The target is a helix-turn-helix protein: MPRNSASPLPPEVAARLEMLGARIRDARLRRKFRQVDLATRTKLSRSTIEAIERGSPDTAIGAYARALWVMGLDREIDLIADTALDAEGAALEYQPGERRVRVRKGLDNDF

The starting antibody Fv, numbered sequentially along each chain: VH: QVQLQQSGADLVRPGASVKLSCTASGFELEFRPMHWVKQRPEQGLEWIGRIFQYSGDIKYAPKFQDKATLTADTSSNTAYLQLSSLTSEDTAVYYCGRDRDLDSWGQGTTLTVSS VL: DIVMTQSQKLMSTSVGDRVSITCKASQIVYRKLAWYQQKPGQSPKPLIYLASPRDTGVPDRFTGSGSGTDFTLTINNVQSDDLADYFCLQYYNGIKTFGAGTKLELK

Predicted complex (target, then binder):
């Protein structure tokens, strides 16, 4: 039996996934979709939809993306690790001597 | 891929009604909110309302509450905008769009109301 | 209703310039702000959603920034093909509202 390659999540990360699952459930309920409706349209099992709505870390990210896509929320993924949003954070992390702005020439210049 | 094909230009008399159509391909219209937008050269873009056919939920901008009626037909994958009691103020281009962020637009329908 | 103000109705520019188009909301809309390009006789083309990500096929010289109430669309290295009207849209609440638009033209 192949080993599960996933390590146990830190509790705070697991909590964030649980909240994501709850928000996905709320989005489905706002649209008045039953879980079976979402399952049919995502081509996933109803049990997979239930796992997504619990925030299961063992459910593939592609399944989460399918659920979001059916509800028109998949583009929200583009905010995660967004270059523009993270570039400000990365600039605040850089210290003299560790990572000079010269490595960021493309990001420091207009494109 | 995702396309919204609107009905052709129309010329109508004041006081009449008209029904504009928007046919979707590449997705099932029933499960996505469909929006309508009015554009006039000097007044810009105005949101008319949206219909979510799956639940039957319809919302209108207050300005259009007594002017517009939104319907849809899931069997033909088509949304409709009906405009009643037409006046010259209804002369405009009308667009349909998908989802609250209008990520896809129809090509627009020119409506001319002329006496 | 949330009023969206684009204070510049007309902006003149030259090819190769950098142009910034602003949009201000009368209330916080967080990041629920989109930008559209419209050329004469055409429907609006989506450019930016969620204030900053680019829609498919949009060149990276278009950048969106801001959150809350103050938003900017920046066009770097303006090309003649970029001459168009530009509108913002807030989609935070149920009533959707647009800016009045900014026309970009060549000097």
């Amino acid at each position: 039996m192949p080993r599960n390659s996933a390590s146990p999540l830190p509790p705070e990360v697991a909590a964030r996934l649980e909240m994501l699952g709850a928000r996905i459930r709320d989005a489905r309920l706002r649209r008045k979709f039953r879980q079976v409706d979402l399952a049919t349209r995502t081509k996933l099992s109803r049990s997979t939809i239930e796992a997504i709505e619990r925030g299961s870390p063992d459910t593939a990210i592609g399944a989460y993306a399918r659920a979001l896509w059916v509800m028109g929320l998949d583009r929200e993924i583009d905010l995660i690790a967004d270059t523009a949003l993270d570039a400000e954070g990365a600039a605040l992390e850089y210290q003299p001597g560790e990572r000079r702005v010269r490595v960021r020439k493309g990001l420091d210049n207009d494109f | 891929q995702v396309q919204l094909q609107q009905s052709g230009a129309d010329l109508v008399r004041p006081g009449a009604s008209v029904k504009l159509s928007c046919t979707a391909s590449g997705f099932e219209l029933e499960f996505r909110p469909m929006h309508w937008v009015k554009q006039r050269p000097e007044q810009g873009l105005e949101w008319i309302g949206r219909i979510f056919q799956y639940s039957g939920d319809i919302k209108y901008a207050p300005k259009f509450q007594d002017k517009a009626t939104l319907t849809a037909d899931t069997s033909s994958n088509t949304a409709y905008l009906q405009l009643s009691s037409l006046t010259s103020e209804d002369t405009a281009v009308y667009y349909c769009g998908r989802d609250r962020d209008l990520d896809s637009w129809g090509q627009g329908t020119t409506l001319t109301v002329s006496s | 209703d949330i009023v969206m103000t684009q204070s510049q109705k007309l902006m003149s520019t030259s090819v190769g310039d950098r142009v910034s188009i602003t949009c201000k909301a009368s209330q916080i809309v967080y990041r629920k702000l989109a930008w559209y390009q419209q050329k004469p006789g055409q429907s609006p083309k989506p450019l930016i959603y969620l204030a900053s990500p680019r829609d498919t096929g949009v060149p990276d010289r278009f950048t969106g920034s801001g959150s809350g109430t103050d938003f900017t669309l920046t066009i770097n290295n303006v090309q003649s093909d970029d001459l168009a009207d530009y509108f913002c849209l807030q989609y935070y609440n149920g009533i959707k509202t647009f800016g009045a638009g900014t026309k970009l033209e060549l000097k």

Every structure and binding change described here is a computational prediction rather than an observation.

## Candidate 1

Does the variant with heavy-chain p.Glu28Gln, p.Phe31Val and p.Phe52His hold the target more tightly than the starting design, our first reference? Seemingly not; its predicted grip stays similar. Val31 preserves its predecessor's contacts, but His52 keeps only target Arg31, losing Phe33. Uncharged Gln28 gives up a salt bridge to target Arg41, while heavy-chain Glu30 forms one, perhaps compensating.

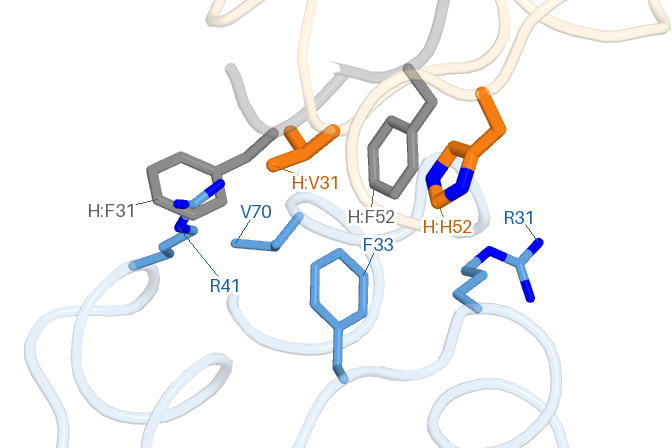
Heavy-chain p.Phe31Val and p.Phe52His near target Arg31, Phe33 and Arg41, with old side chains gray, new ones orange and target residues blue. Only one of the repeated predictions is pictured each time, with dashes for its possible hydrogen bonds; the text counts only contacts that most of the models share.

## Candidate 2

Does heavy-chain p.Ser55Phe damage the interface? Yes, predicted binding suffers greatly. In the reference, this small CDR-H2 serine rests against target Lys32. The mutant cannot be placed reliably, so crowding by the ring is only a guess.

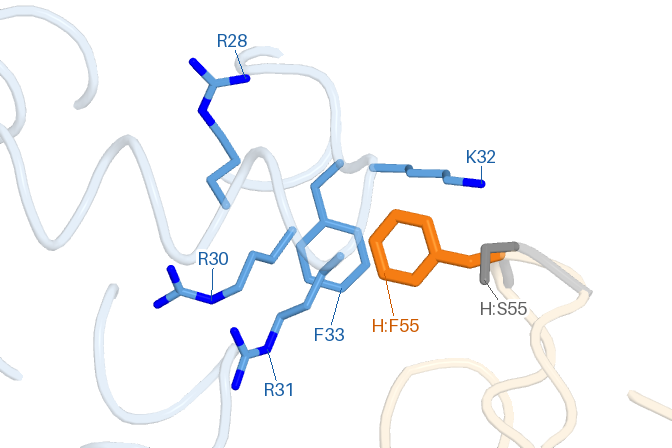
Heavy-chain p.Ser55Phe, laid onto the reference pose, near target Arg31, Lys32 and Phe33.

## Candidate 3

Do heavy-chain p.Arg32Ile and light-chain p.Arg31Phe and p.Tyr49Gln leave the target bound more firmly? No, far less firmly, the prediction says. In the reference, heavy-chain Arg32 hydrogen-bonds to the backbone of target Trp69, and light-chain Arg31 touches target Leu85. Light-chain Tyr49 lies against target Arg75 and hydrogen-bonds to Asp78. No dependable pose shows which change matters.

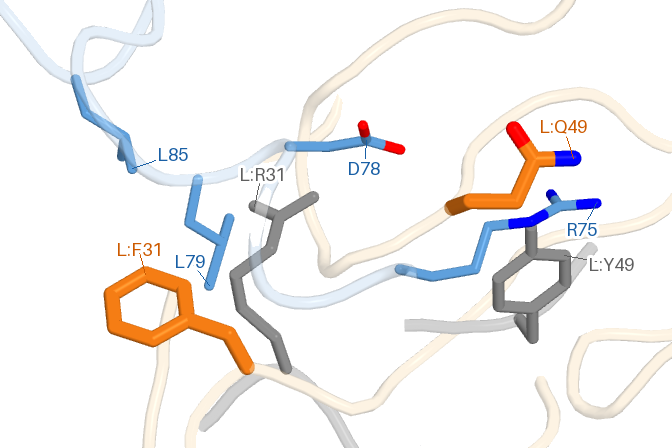
Light-chain p.Arg31Phe and p.Tyr49Gln near target Arg75, Asp78 and Leu85.

## Candidate 4

Would heavy-chain p.Glu28Trp, p.Phe52Tyr and p.Ser55Pro strengthen the grip? No, they are predicted to weaken it. Trp28 trades the salt bridge with target Arg41 for packing, Tyr52 loses target Phe33 and only grazes Arg31, and Pro55 stays against target Lys32. The binder shifts, and heavy-chain Tyr54 loses its hydrogen bond to target Asp37. Any of these mutations could be responsible.

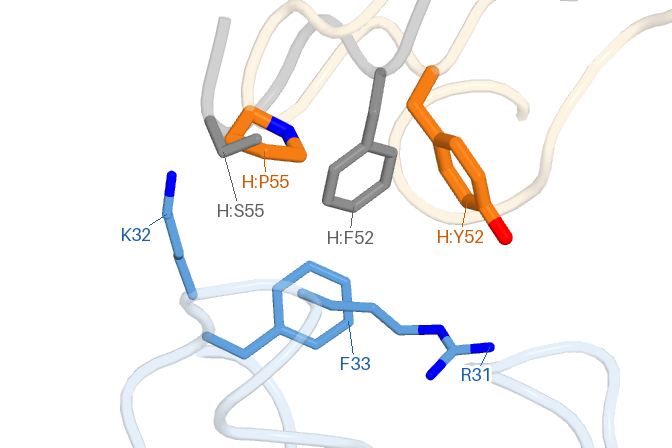
Heavy-chain p.Ser55Pro and p.Phe52Tyr near target Arg31, Lys32 and Phe33.

## Candidate 5

Is a variant with heavy-chain p.Asp99Leu and light-chain p.Lys32Pro and p.Leu50Tyr likely to gain or lose affinity? It is expected to lose some. In the reference, Asp99 only brushes target Gly72, Leu50 meets target Glu76 and Leu79, and light-chain Lys32 forms a salt bridge with that glutamate. Proline cannot supply this charge, a plausible cost, though the new pose is uncertain.

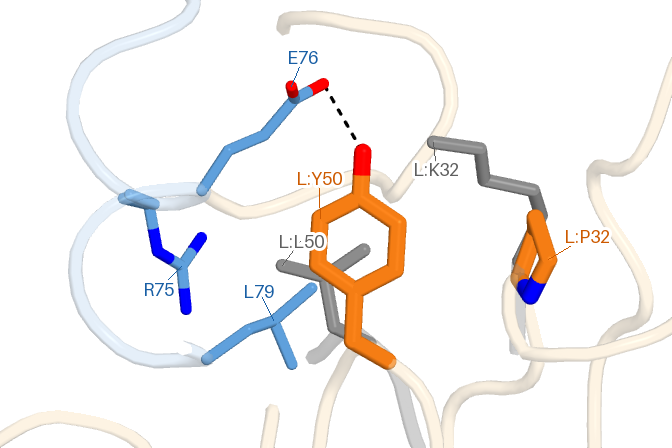
Light-chain p.Leu50Tyr and p.Lys32Pro near target Arg75, Glu76 and Leu79.

## Candidate 6

Does the variant with heavy-chain p.Leu102Ile and light-chain p.Pro53Phe hold on more tightly? Seemingly yes, by prediction, and it becomes the reference. In CDR-L2, Phe53 keeps proline's contacts with target Asp78 and Leu79 and reaches Asp82, although heavy-chain Asp103 loses its salt bridge to target Arg75. Position 102 makes no lasting target contact either way, so the ring's broader coverage is the likelier, though unproven, cause.

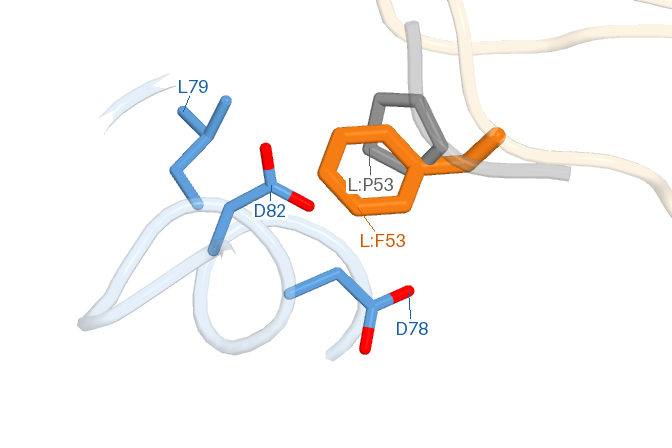
Light-chain p.Pro53Phe near target Asp78, Leu79 and Asp82.

## Candidate 7

Do heavy-chain p.Asp103Tyr and light-chain p.Tyr49Leu and p.Leu50Ile damage the interface? Yes, predicted binding suffers. Tyr103 gains packing against target Arg75 and Ile50 keeps leucine's contacts, but Leu49 loses target Asp78, hydrogen bond included. Target Arg75 also swaps light-chain Asp55 for heavy-chain Asp99 as a salt-bridge partner and lies near heavy-chain Arg98, which may repel it.

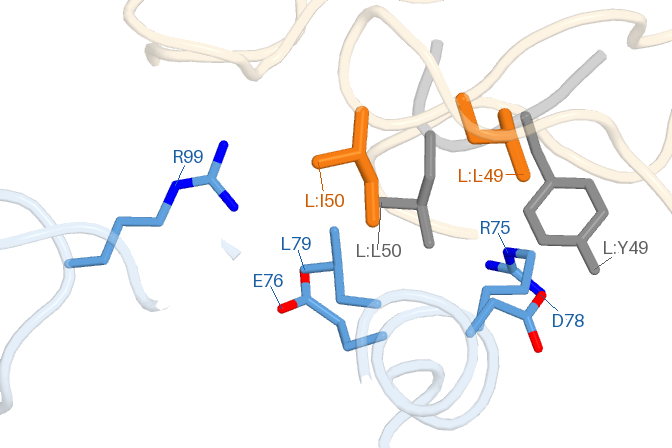
Light-chain p.Leu50Ile and p.Tyr49Leu near target Arg75, Glu76, Asp78 and Leu79.

## Candidate 8

Do heavy-chain p.Arg32Gln and light-chain p.Tyr49Phe leave the target bound more firmly? No, the computed hold is much looser, with no trustworthy pose. Phenylalanine lacks the hydroxyl for hydrogen bonding to target Asp78, and glutamine is uncharged and may fall short of target Trp69's backbone. Both positions also change in candidate 3, so their effects remain entangled.

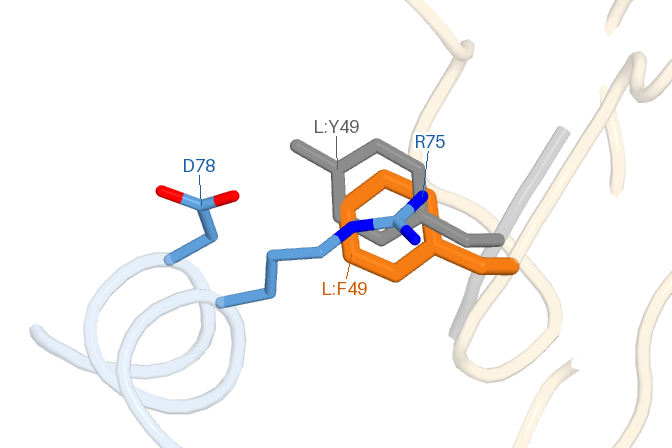
Light-chain p.Tyr49Phe near target Arg75 and Asp78.

## Candidate 9

Would heavy-chain p.Phe31Tyr and p.Tyr54Thr with light-chain p.Leu50Ser strengthen the grip? No, the modelled grip weakens sharply. In the reference, heavy-chain Phe31 and Tyr54 both touch target Phe33, while Leu50 covers target Leu79. Smaller, polar threonine and serine may surrender nonpolar packing, but the pose is too uncertain to tell.

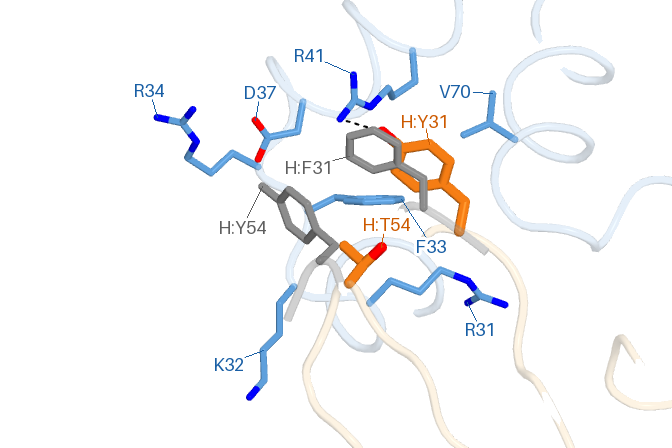
Heavy-chain p.Tyr54Thr and p.Phe31Tyr near target Phe33, Asp37 and Arg41.

## Candidate 10

Is heavy-chain p.Phe31Ile likely to gain or lose affinity? It is predicted to gain, and is carried into the reference. Like phenylalanine, isoleucine nestles against target Phe33 and Arg41. Heavy-chain Glu30 adds a salt bridge to that arginine, and light-chain Tyr30 meets target Glu98. The compact side chain may let the CDR-H1 loop settle more closely.

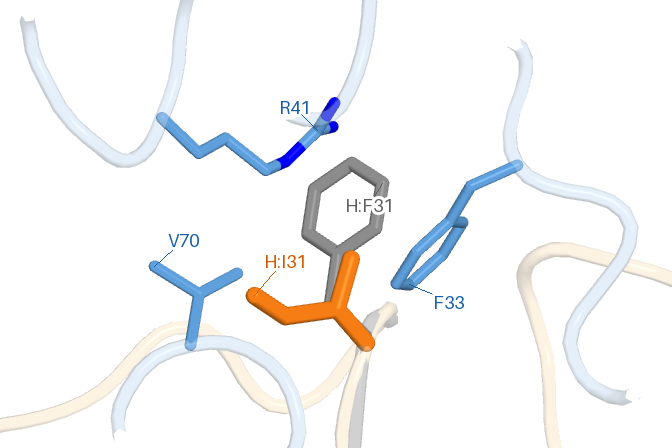
Heavy-chain p.Phe31Ile near target Phe33 and Arg41, with the old binder laid onto the new pose.

## Candidate 11

Does the variant with heavy-chain p.Ser55Asp and p.Arg100Val and light-chain p.Tyr30Trp hold on more tightly? Seemingly not; its predicted grip loosens greatly. Asp55 still touches target Lys32, without forming a salt bridge. Val100 loses arginine's contacts with target Asp110 and Phe111, and Trp30 loses tyrosine's with target Gly97 and Glu98. The binder shifts, breaking heavy-chain Glu28's salt bridge to target Arg41. No single cause can be isolated.

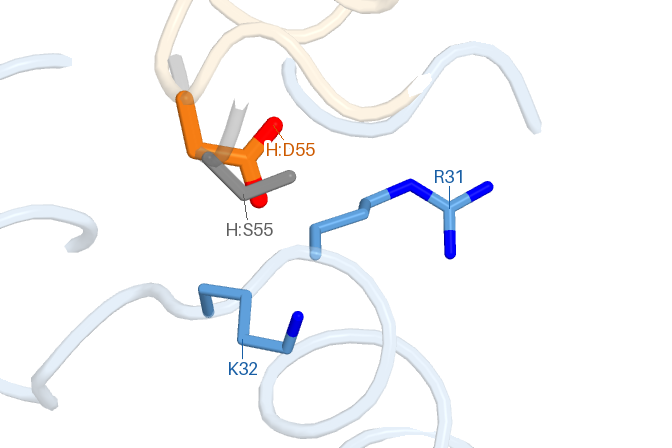
Heavy-chain p.Ser55Asp near target Arg31 and Lys32.

## Candidate 12

Do heavy-chain p.Glu30Asp and p.Tyr54Phe with light-chain p.Asp55Glu damage the interface? No, predicted binding benefits, and all three join the reference. Asp30 and Glu55 retain salt bridges to target Arg41 and Arg75, respectively, perhaps at better distances. Phe54 stays against target Phe33 and replaces the hydrogen bond to target Asp37 with packing, suggesting that the hydroxyl is dispensable. The mutations share the credit.

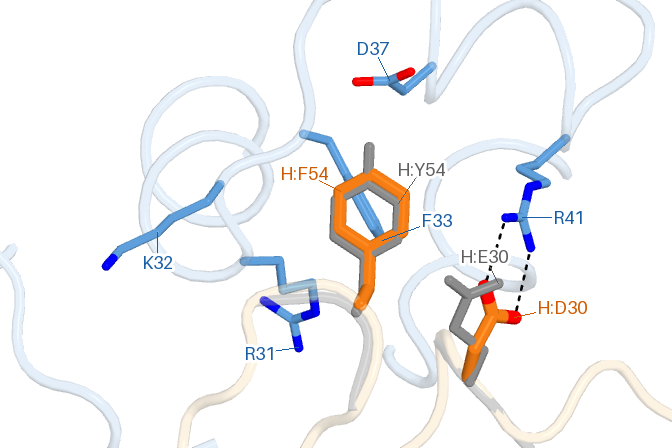
Heavy-chain p.Tyr54Phe and p.Glu30Asp near target Phe33, Asp37 and Arg41.

## Candidate 13

Does heavy-chain p.Phe52Tyr leave the target bound more firmly? No, far less firmly in the prediction. Phe52 sits against target Arg31, Phe33 and Phe111, whereas Tyr52 only skims Arg31. The added hydroxyl may force the accompanying shift, which breaks heavy-chain Glu28's salt bridge to target Arg41 and brings heavy-chain Arg100 near the like-charged target Arg31.

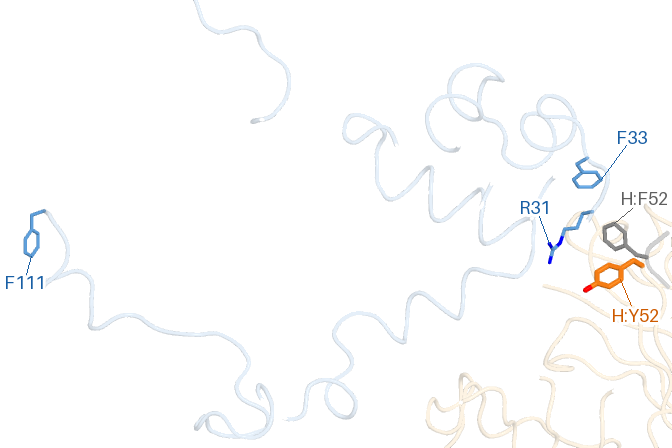
Heavy-chain p.Phe52Tyr near target Arg31, Phe33 and Phe111.

## Candidate 14

Would heavy-chain p.Phe52Tyr together with p.Arg100Tyr strengthen the grip? No, predicted binding stays roughly where it was. Tyr52 again loses target Phe33 and Phe111 but now rests against Arg31, to which Tyr100 hydrogen-bonds. Replacing a repulsion with a hydrogen bond may explain why Tyr52 is tolerated here.

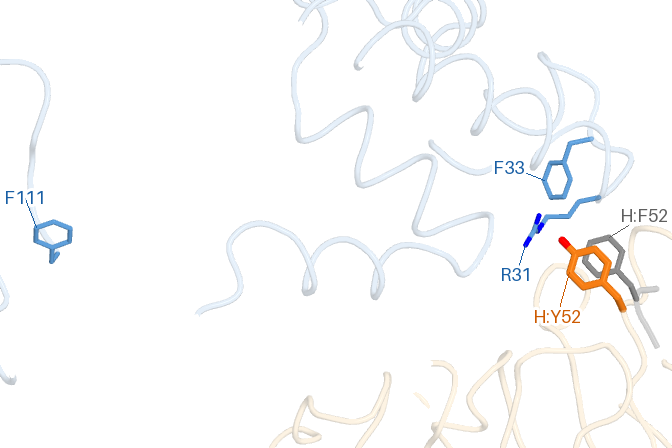
Heavy-chain p.Phe52Tyr near target Arg31, Phe33 and Phe111.

## Candidate 15

Is heavy-chain p.Arg100Tyr alone likely to gain or lose affinity? Likely neither; computed affinity holds. This CDR-H3 residue exchanges target Phe111 and the Asp110 backbone for Gly72 and a hydrogen bond to Arg31. Other heavy-chain contacts with target Asn109 and Phe111 also vanish, so gains and losses may cancel. The reference keeps arginine.

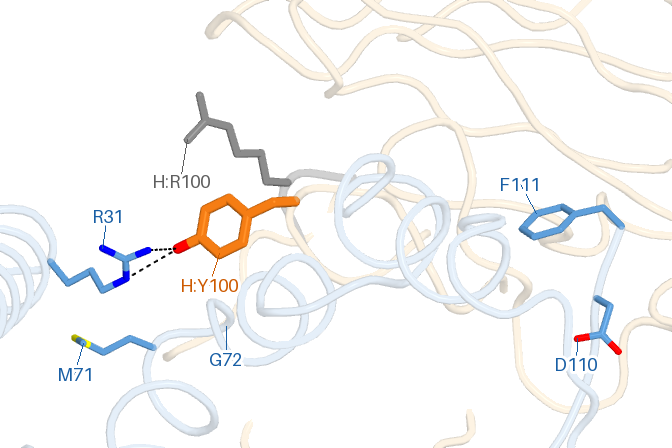
Heavy-chain p.Arg100Tyr near target Arg31, Gly72, Asp110 and Phe111.

## Candidate 16

Does the light-chain p.Tyr30Asn variant hold on more tightly? Seemingly not; its modelled grip stays similar. Tyrosine leans on target Glu98, while the shorter asparagine finds no lasting partner, suggesting that this CDR-L1 contact contributes little. The reference is unchanged.

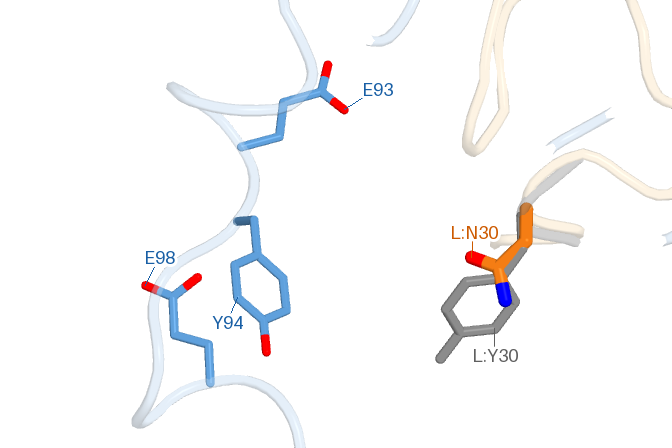
Light-chain p.Tyr30Asn near target Glu93, Tyr94 and Glu98.

## What the predictions favor

Candidate 12 is the best design overall: VH: QVQLQQSGADLVRPGASVKLSCTASGFELDIRPMHWVKQRPEQGLEWIGRIFQFSGDIKYAPKFQDKATLTADTSSNTAYLQLSSLTSEDTAVYYCGRDRDIDSWGQGTTLTVSS VL: DIVMTQSQKLMSTSVGDRVSITCKASQIVYRKLAWYQQKPGQSPKPLIYLASFRETGVPDRFTGSGSGTDFTLTINNVQSDDLADYFCLQYYNGIKTFGAGTKLELK

It carries heavy-chain p.Glu30Asp, p.Phe31Ile, p.Tyr54Phe and p.Leu102Ile, plus light-chain p.Pro53Phe and p.Asp55Glu. It is predicted to bind far better than the start, with moderate confidence in its interface.

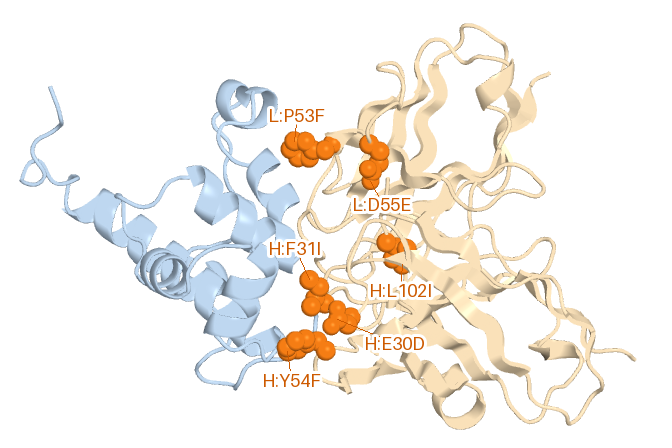
The final complex, with the target pale blue, the binder pale orange and side chains that differ from the start as orange spheres.

The predictions favor nonpolar side chains around target Phe33, namely heavy-chain Ile31, Phe52 and Phe54, and around target Leu79, namely light-chain Leu50 and Phe53. They also favor complementary charges: heavy-chain Glu28 and Asp30 for target Arg41, heavy-chain Asp101 and light-chain Glu55 for target Arg75, and light-chain Lys32 for target Glu76. The hydrogen bonds from heavy-chain Arg32 and light-chain Tyr49 look worth keeping, though neither is tested alone.

Light-chain position 30 accepts asparagine and heavy-chain position 100 accepts tyrosine, without predicted gain. The clearest things to avoid are a bulky ring at heavy-chain position 55 and tyrosine at heavy-chain position 52 while that chain keeps Arg100.